The target is a cystatin domain-containing protein from Pentapetalae, a large group of flowering plants. Cystatins are best known as inhibitors of cysteine proteases.

Target sequence: MAKGTLHQFTTFLTLLLLTVILFHSFQVNGLGGRIVGGRTKVKNVKSNQEIQQLGRYCVEEYNRGQQRFHHGSGGQRLSFDEVVEAETQVVSGIKYYLKISAVKPNGVPKNFDAVVVVKAWENYRELLNFSPSKNN

The binder is a nanobody (VHH) of 114 residues, with this starting sequence: QVQLVESGGGLVQAEGSLRLSCLVSGDYFGYSSMGWYRQAPGKQREFVARISVSGSTRYADSVRGRFTISKDNSKKTLYLQMGSLQPEDTAVYYCRLFPSYTYWGQGTQVTVSS

Predicted complex (target, then binder):
Amino acid sequence: MAKGTLHQFTTFLTLLLLTVILFHSFQVNGLGGRIVGGRTKVKNVKSNQEIQQLGRYCVEEYNRGQQRFHHGSGGQRLSFDEVVEAETQVVSGIKYYLKISAVKPNGVPKNFDAVVVVKAWENYRELLNFSPSKNN
Amino acid sequence: QVQLVESGGGLVQAEGSLRLSCLVSGDYFGYSSMGWYRQAPGKQREFVARISVSGSTRYADSVRGRFTISKDNSKKTLYLQMGSLQPEDTAVYYCRLFPSYTYWGQGTQVTVSS
């Protein structure tokens, strides 16, 4: 009983130290890009509530920017449909690469590519890029 | 193909002001978070300010309250209004689009005399 607990404790401490080291390295390098992990595909995206909520956040952030910087009718507002694909990458936090289905007013669903960084320990989210998918 | 052209630098007295501009070519303006970085001689390039896709802003602690980042989508231009300038703000200033573009343009020199 005690033997397994000590090994698990040592393993947990090692993982925690690696996490702290990666976190400090990402902070020193600013907004990422220089120290990154590989991109990992997310399974079961459509049923993943956290991913779907993140996709909705991206669409809402894009809409907010369109309204703020294009002082006119709000005819470019997108309605979030769903996230259809997602990948993650460890950076100065977790960078999400989302393929999002969203709808222009009176239009059909189209895909958009979004990049969003989340630093949960800082309660921080930022949409870095949101653009129409190139393969229309 | 995205090109970034910084301008607006120059020599200014301490406590003075400058406005930097970054003209962005290509179709990605308005789709990207954008920011300013600077590099003083002998130092690493450092973050200055960023404006998100939604217009939310972030600043380095050393410039908060003195610098304002903004953009004008119709002109495809990112701005940095710099006030209360100090000699420590002397650097080459660069603009950047996130996350897909790592090009650093030629930058624009800002020199603050005491």

The site combines a helical face of the target, including E61, Y62, R64, G65, R68 and F69, with strand residues, chiefly V115 and the stretch from Y124 to P132. Numbering is sequential along each chain and follows no antibody scheme.

In the starting complex, the binder's CDR1 lies along the strand, where Y31 and S33 form backbone hydrogen bonds with target F130 and L128. CDR2 reaches from target E126, which forms a salt bridge with binder R50, across to the helix. Binder P99 in CDR3 rests against the strands, and framework residues K71 and N73 meet target F69.

Every structure and every effect on binding described here is a model's prediction, with outcomes judged by how it scores the interface, and none is a measurement. Each design mutates the best one so far, called the incumbent, and is compared with it.

## Design 1: R58Y

R58Y, in CDR2, is far inferior to the starting design by the score. Binder R58 only grazes target Y124, and with tyrosine the model cannot place the binder reliably, so there are no new contacts to read. The mutation exchanges a flexible, positive side chain for a rigid, neutral ring near acidic target E126. Either charge or shape could matter, though the faint original contact does not explain so large a drop.

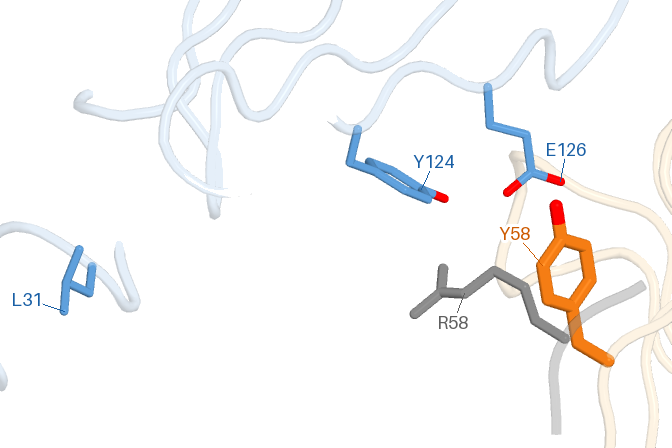
R58Y with target L31, Y124 and E126; in close-ups the old side chain is gray, the new one orange and the target's residues blue. The close-ups each come from a single predicted structure, whose polar contacts are dashed; only those that persist from model to model count as bonds in the text.

## Design 2: Y28V

Y28V, in CDR1, scores about level with the incumbent. Neither tyrosine nor valine holds a steady contact with the target here, which may be why the ring can go at no evident cost. Elsewhere, binder R50 loses its close packing with target E126. The starting design stays.

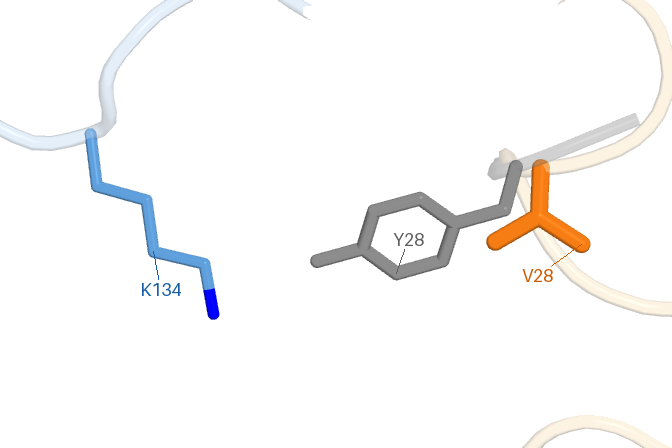
Y28V, shown with target K134.

## Design 3: Y28E/S33N/S54G

By the score, Y28E/S33N/S54G is far inferior, and the complex has no dependable predicted arrangement. In the incumbent, binder Y28 has no lasting contact, but both serines do. S33 hydrogen bonds to target E126 and lies against L128, while S54 hydrogen bonds to target E61. Asparagine may crowd the strand, and glycine removes the hydroxyl facing the helix, but their effects cannot be separated from each other or from the added charge at 28.

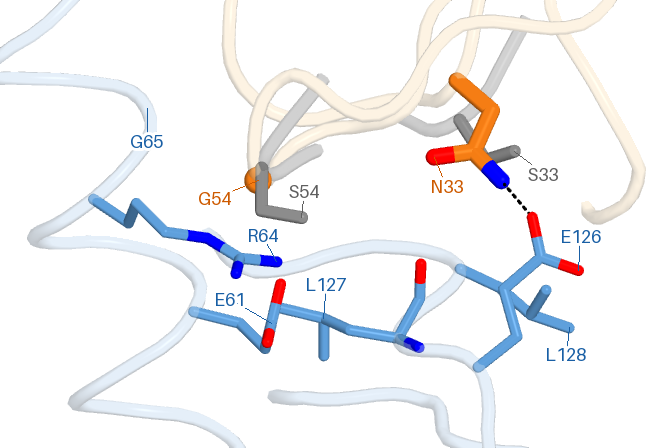
S54G and S33N, with target E61, R64, G65, E126, L127 and L128.

## Design 4: S52L

S52L, in CDR2, is superior by the score. Binder residue 52 sits against target E126 both before and after, so the gain comes without a new partner. Glutamate has a short hydrocarbon stem beneath its charged tip, and leucine plausibly covers it better than serine does. A charged target residue can thus offer useful surface to a nonpolar neighbor. S52L is carried forward in the new incumbent.

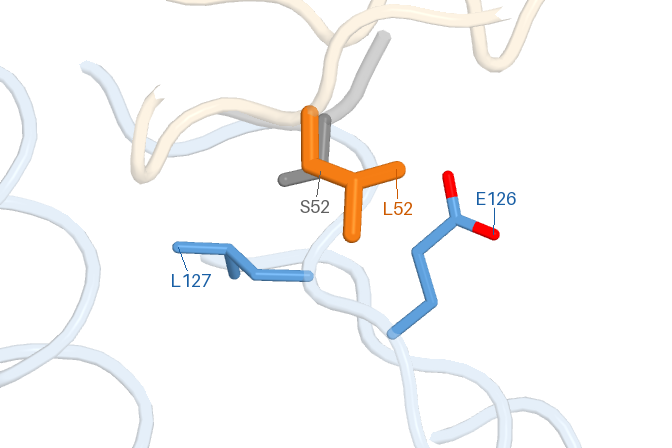
S52L beside target E126 and L127.

## Design 5: Y31H/S54D/G55D

Y31H/S54D/G55D proves far inferior by the score, and the model finds no convincing placement for it. The incumbent's Y31 nestles among target Y62, F130, S131 and P132, a largely nonpolar patch that a smaller, more polar histidine may fill poorly. Binder S54 hydrogen bonds to target E61, and the backbones of S54 and G55 bond to target R68. Aspartates could in principle attract R68, but they also bring negative charge toward E61. Any of these changes could be responsible.

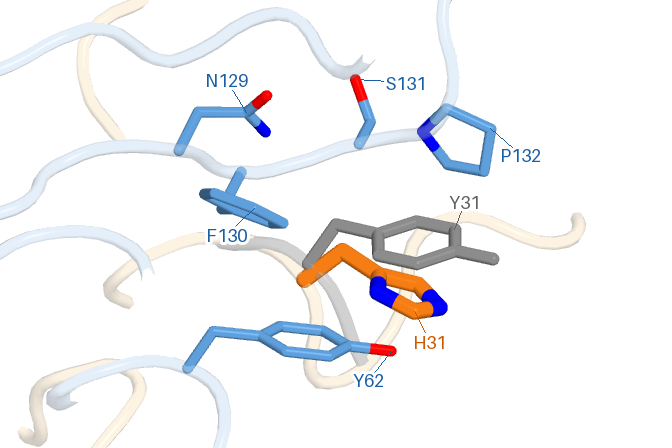
Y31H laid onto the earlier design's pose, with target Y62, N129, F130, S131 and P132.

## Design 6: T102S

T102S, in CDR3, leaves the score essentially unchanged. Neither side chain contacts the target steadily, and trimming a methyl group away from the interface would be expected to do little. The incumbent keeps T102.

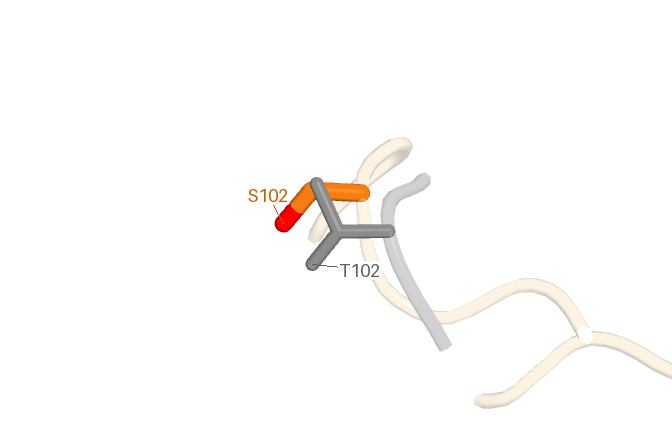
T102S, with no target residue near enough to be drawn.

## Design 7: L52Y/V53F/S54T

The score rates L52Y/V53F/S54T far inferior to the incumbent. These consecutive binder residues normally meet target E126, L127 and E61, respectively, but the variant's position on the target is too uncertain to assign contacts. Two aromatic rings and a branched threonine add considerable bulk to a short loop. Crowding is a reasonable guess, although no single mutation can be blamed.

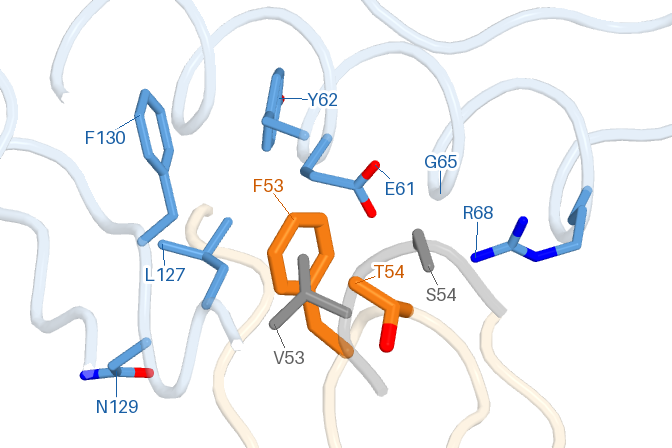
V53F and S54T, with target E61, Y62, G65, R68, L127, N129 and F130.

## Design 8: P99A

P99A, in CDR3, comes out superior by the score. Binder P99 lies against target V115, L128 and N129, whereas alanine merely brushes N129, so added contact at this position cannot explain the gain. Proline restricts the backbone and lacks an amide hydrogen, and replacing it may let the loop settle more comfortably. The incumbent now carries S52L/P99A.

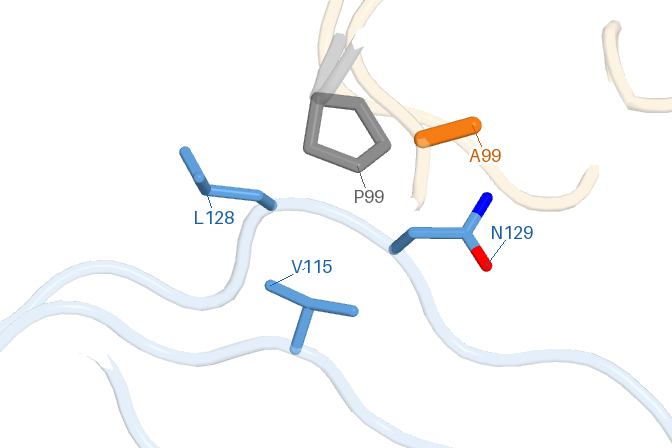
P99A near target V115, L128 and N129.

## Design 9: F98Y

With F98Y, also in CDR3, the score is about the same. Both rings lean on target L128, and the added hydroxyl finds no hydrogen bond partner on the target. The shared aromatic surface appears sufficient for this nonpolar contact. F98 is retained.

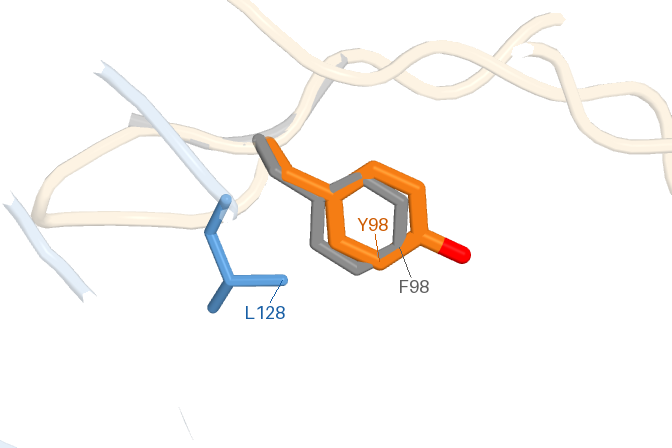
F98Y next to target L128.

## Design 10: Y31D/S33P/G55N

Y31D/S33P/G55N is far inferior by the score and yields no trustworthy model of the complex. Aspartate replaces the binder's Y31 ring with a small charge at the patch around target Y62 and F130. Proline at 33 removes the hydroxyl that bonds to target E126, and its missing amide hydrogen could disrupt backbone pairing with L128. Binder G55 only skims target G65, R68 and F69. The CDR1 mutations are natural suspects, but neither is tested alone.

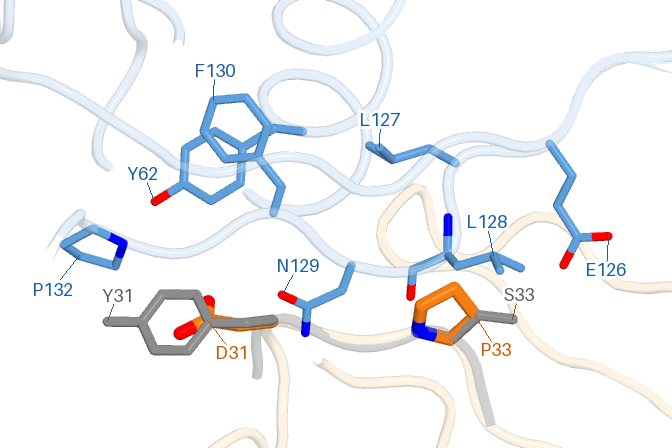
Y31D and S33P laid onto the earlier design's pose, with target Y62, E126, L127, L128, N129, F130 and P132.

## Design 11: V53K/S54Q/S56E

V53K/S54Q/S56E, all in CDR2, also scores as far inferior, with no reliable placement on the target. In the incumbent, V53 rests on target L127, S54 hydrogen bonds to E61 and to the backbone of G65, and S56 lightly meets R68. Putting a charged lysine against a leucine is a plausible cost. Glutamate near R68 looks complementary on paper, but any benefit it offers does not rescue this combination.

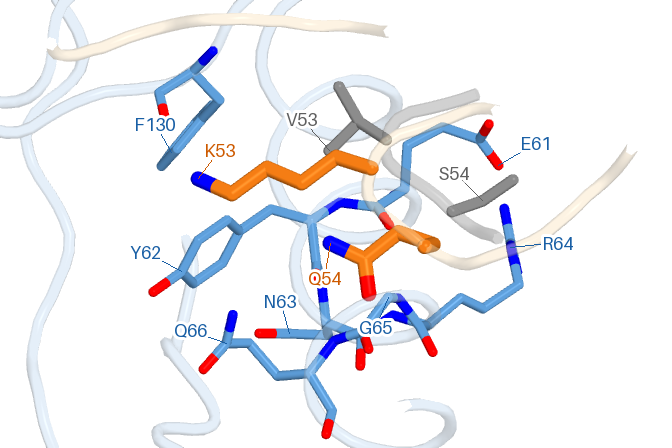
V53K and S54Q laid onto the earlier design's pose, with target E61, Y62, N63, R64, G65, Q66 and F130.

## Design 12: S32W/S33A/S100T

By the score, S32W/S33A/S100T is far inferior. Binder W32 lies against target N129 but loses the hydrogen bond that serine makes to it. A33 keeps its backbone pairing and packing with target L128 while giving up the bond to E126. At 100, a faint contact shifts from target V115 to N129. Binder Y31 also loses its backbone bond to N129. Together, these changes suggest that nonpolar contact is a poor substitute for the hydrogen bonds along this strand.

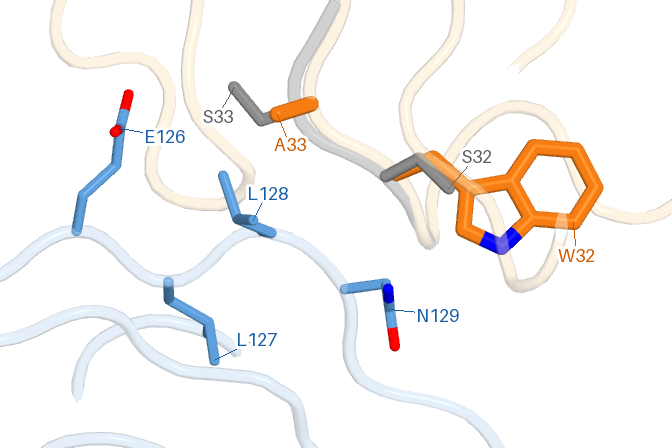
S33A and S32W, with target E126, L127, L128 and N129.

## Design 13: S54R

S54R is roughly tied with the incumbent by the score. Binder S54 hydrogen bonds to target E61 and the G65 backbone. Arginine instead forms a salt bridge with E61 and lies along target R64, which brings like charges close together. The new attraction may be offset by that repulsion and the lost bonds. S54 stays, but the result shows that a large side chain can fit here, so size at 54 alone is an unlikely explanation for the earlier drops.

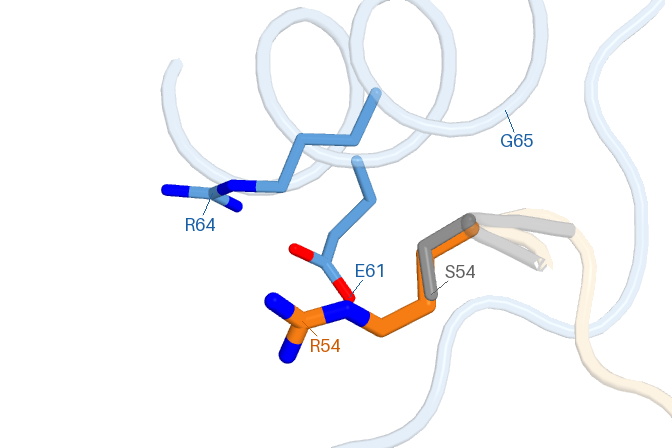
S54R with target E61, R64 and G65.

## Design 14: R58K/Y101D/T102S

R58K/Y101D/T102S is superior to the incumbent by the score. Where binder R58 only grazes target Y124, K58 hydrogen bonds to it, while binder S54 loses some packing against target E61. Positions 101 and 102 have no steady target contact before or after. Lysine keeps the positive charge and flexibility that tyrosine lacks in design 1, and its new bond is an appealing explanation. However, although T102S alone is neutral in design 6, an indirect effect of the CDR3 mutations remains possible. All three join S52L/P99A in the incumbent.

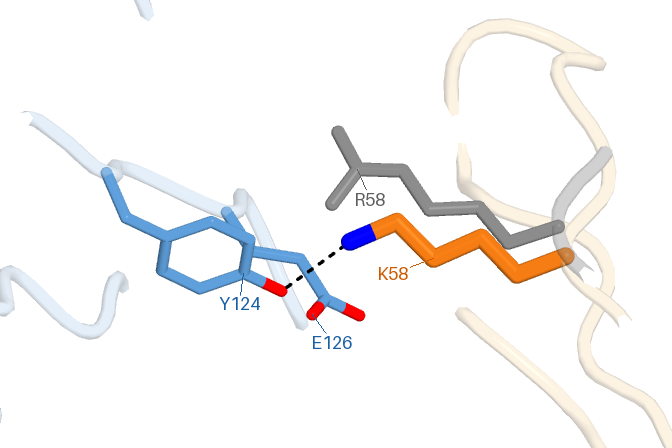
R58K with target Y124 and E126.

## Design 15: S56R

S56R, in CDR2, makes no appreciable difference to the score. The incumbent's S56 hydrogen bonds to target R68, whereas arginine has no lasting contact, perhaps turning away from the like charge. The backbone bond from binder F98 to target N129 also disappears. These contacts seem individually modest in value, and the incumbent stands.

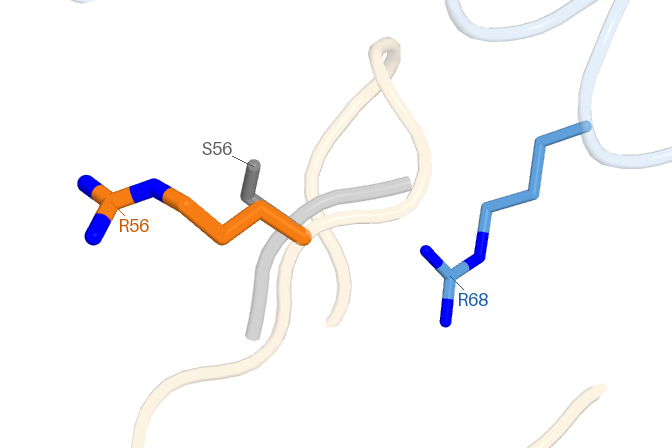
S56R near target R68.

## Design 16: Y31F/S54W/S56D

Y31F/S54W/S56D ranks far inferior by the score. Binder F31 keeps the backbone pairing with target F130, but its packing shifts from F130, S131 and P132 toward G65 and F69, with Y62 retained, and its backbone bond to N129 is lost. W54 lies against target E61 without serine's hydrogen bond to it, while D56 gains a salt bridge with target R68. Elsewhere, binder V53 gains contact with target L128, K71 leaves target F69, and F98 loses its bond to N129. The interface appears to rearrange at a cost that the new salt bridge does not repay.

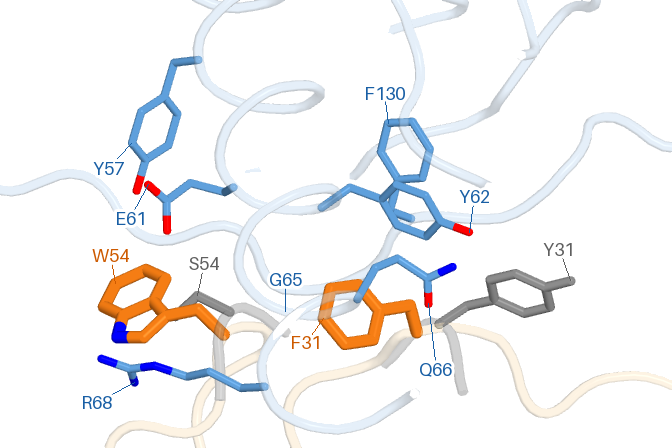
Y31F and S54W, with target Y57, E61, Y62, G65, Q66, R68 and F130.

## Design 17: Y28A/G55F/A99V

The score finds Y28A/G55F/A99V inferior. Unlike in the starting design, the incumbent's Y28 rests against target N129 and S131, and alanine gives up that contact. F55 presses against target G65, R68 and F69, which glycine only skims, while V99 touches the target as lightly as alanine does. Binder Y31 loses contact with target Y62, K71 with F69, and F98 its bond to N129. The new ring may gain local packing while displacing its neighbors, though the mutations cannot be judged separately. The incumbent is kept.

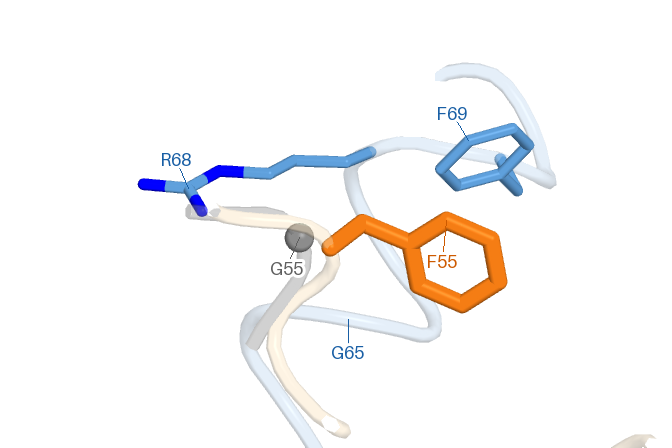
G55F with target G65, R68 and F69.

## What the predictions favor

The best design overall is design 14, which carries S52L/R58K/P99A/Y101D/T102S. It is far superior to the start by the score, and its interface is predicted with confidence.

Final sequence: QVQLVESGGGLVQAEGSLRLSCLVSGDYFGYSSMGWYRQAPGKQREFVARILVSGSTKYADSVRGRFTISKDNSKKTLYLQMGSLQPEDTAVYYCRLFASDSYWGQGTQVTVSS

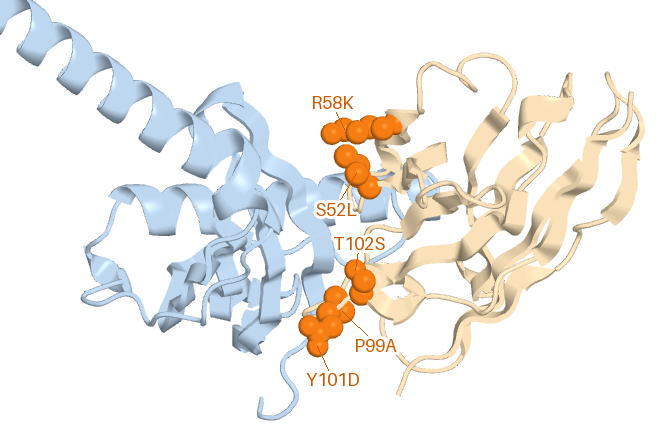
The whole final complex, with the target pale blue, the binder pale orange and the side chains that differ from the start as orange spheres.

The predictions favor a CDR1 that follows the target's strand closely. Binder Y31 covers the patch of target Y62, F130, S131 and P132, the backbones at 31 and 33 pair with F130 and L128, and S32 hydrogen bonds to N129. Tyrosine at 31 and small serines at 32 and 33 are the safest choices, though the evidence comes from combined mutations.

In CDR2, the favored arrangement has R50 forming a salt bridge with target E126, leucine at 52 against the same residue, and nonpolar V53 on target L127. Position 58 suits a flexible, positive side chain, with lysine reaching target Y124. Serines at 54 and 56 hydrogen bond to target E61 and R68, though each tolerates arginine, and binder I51 and K71 meet target F69. In CDR3, the predictions favor an aromatic ring at 98 against target L128, and alanine over proline at 99.

They argue against tyrosine at 58, against disturbing the CDR1 hydrogen bonds, and against loading positions 52 to 56 with several bulky or charged residues at once. A new salt bridge or packing contact is no guarantee of better predicted binding, especially when established contacts are lost around it.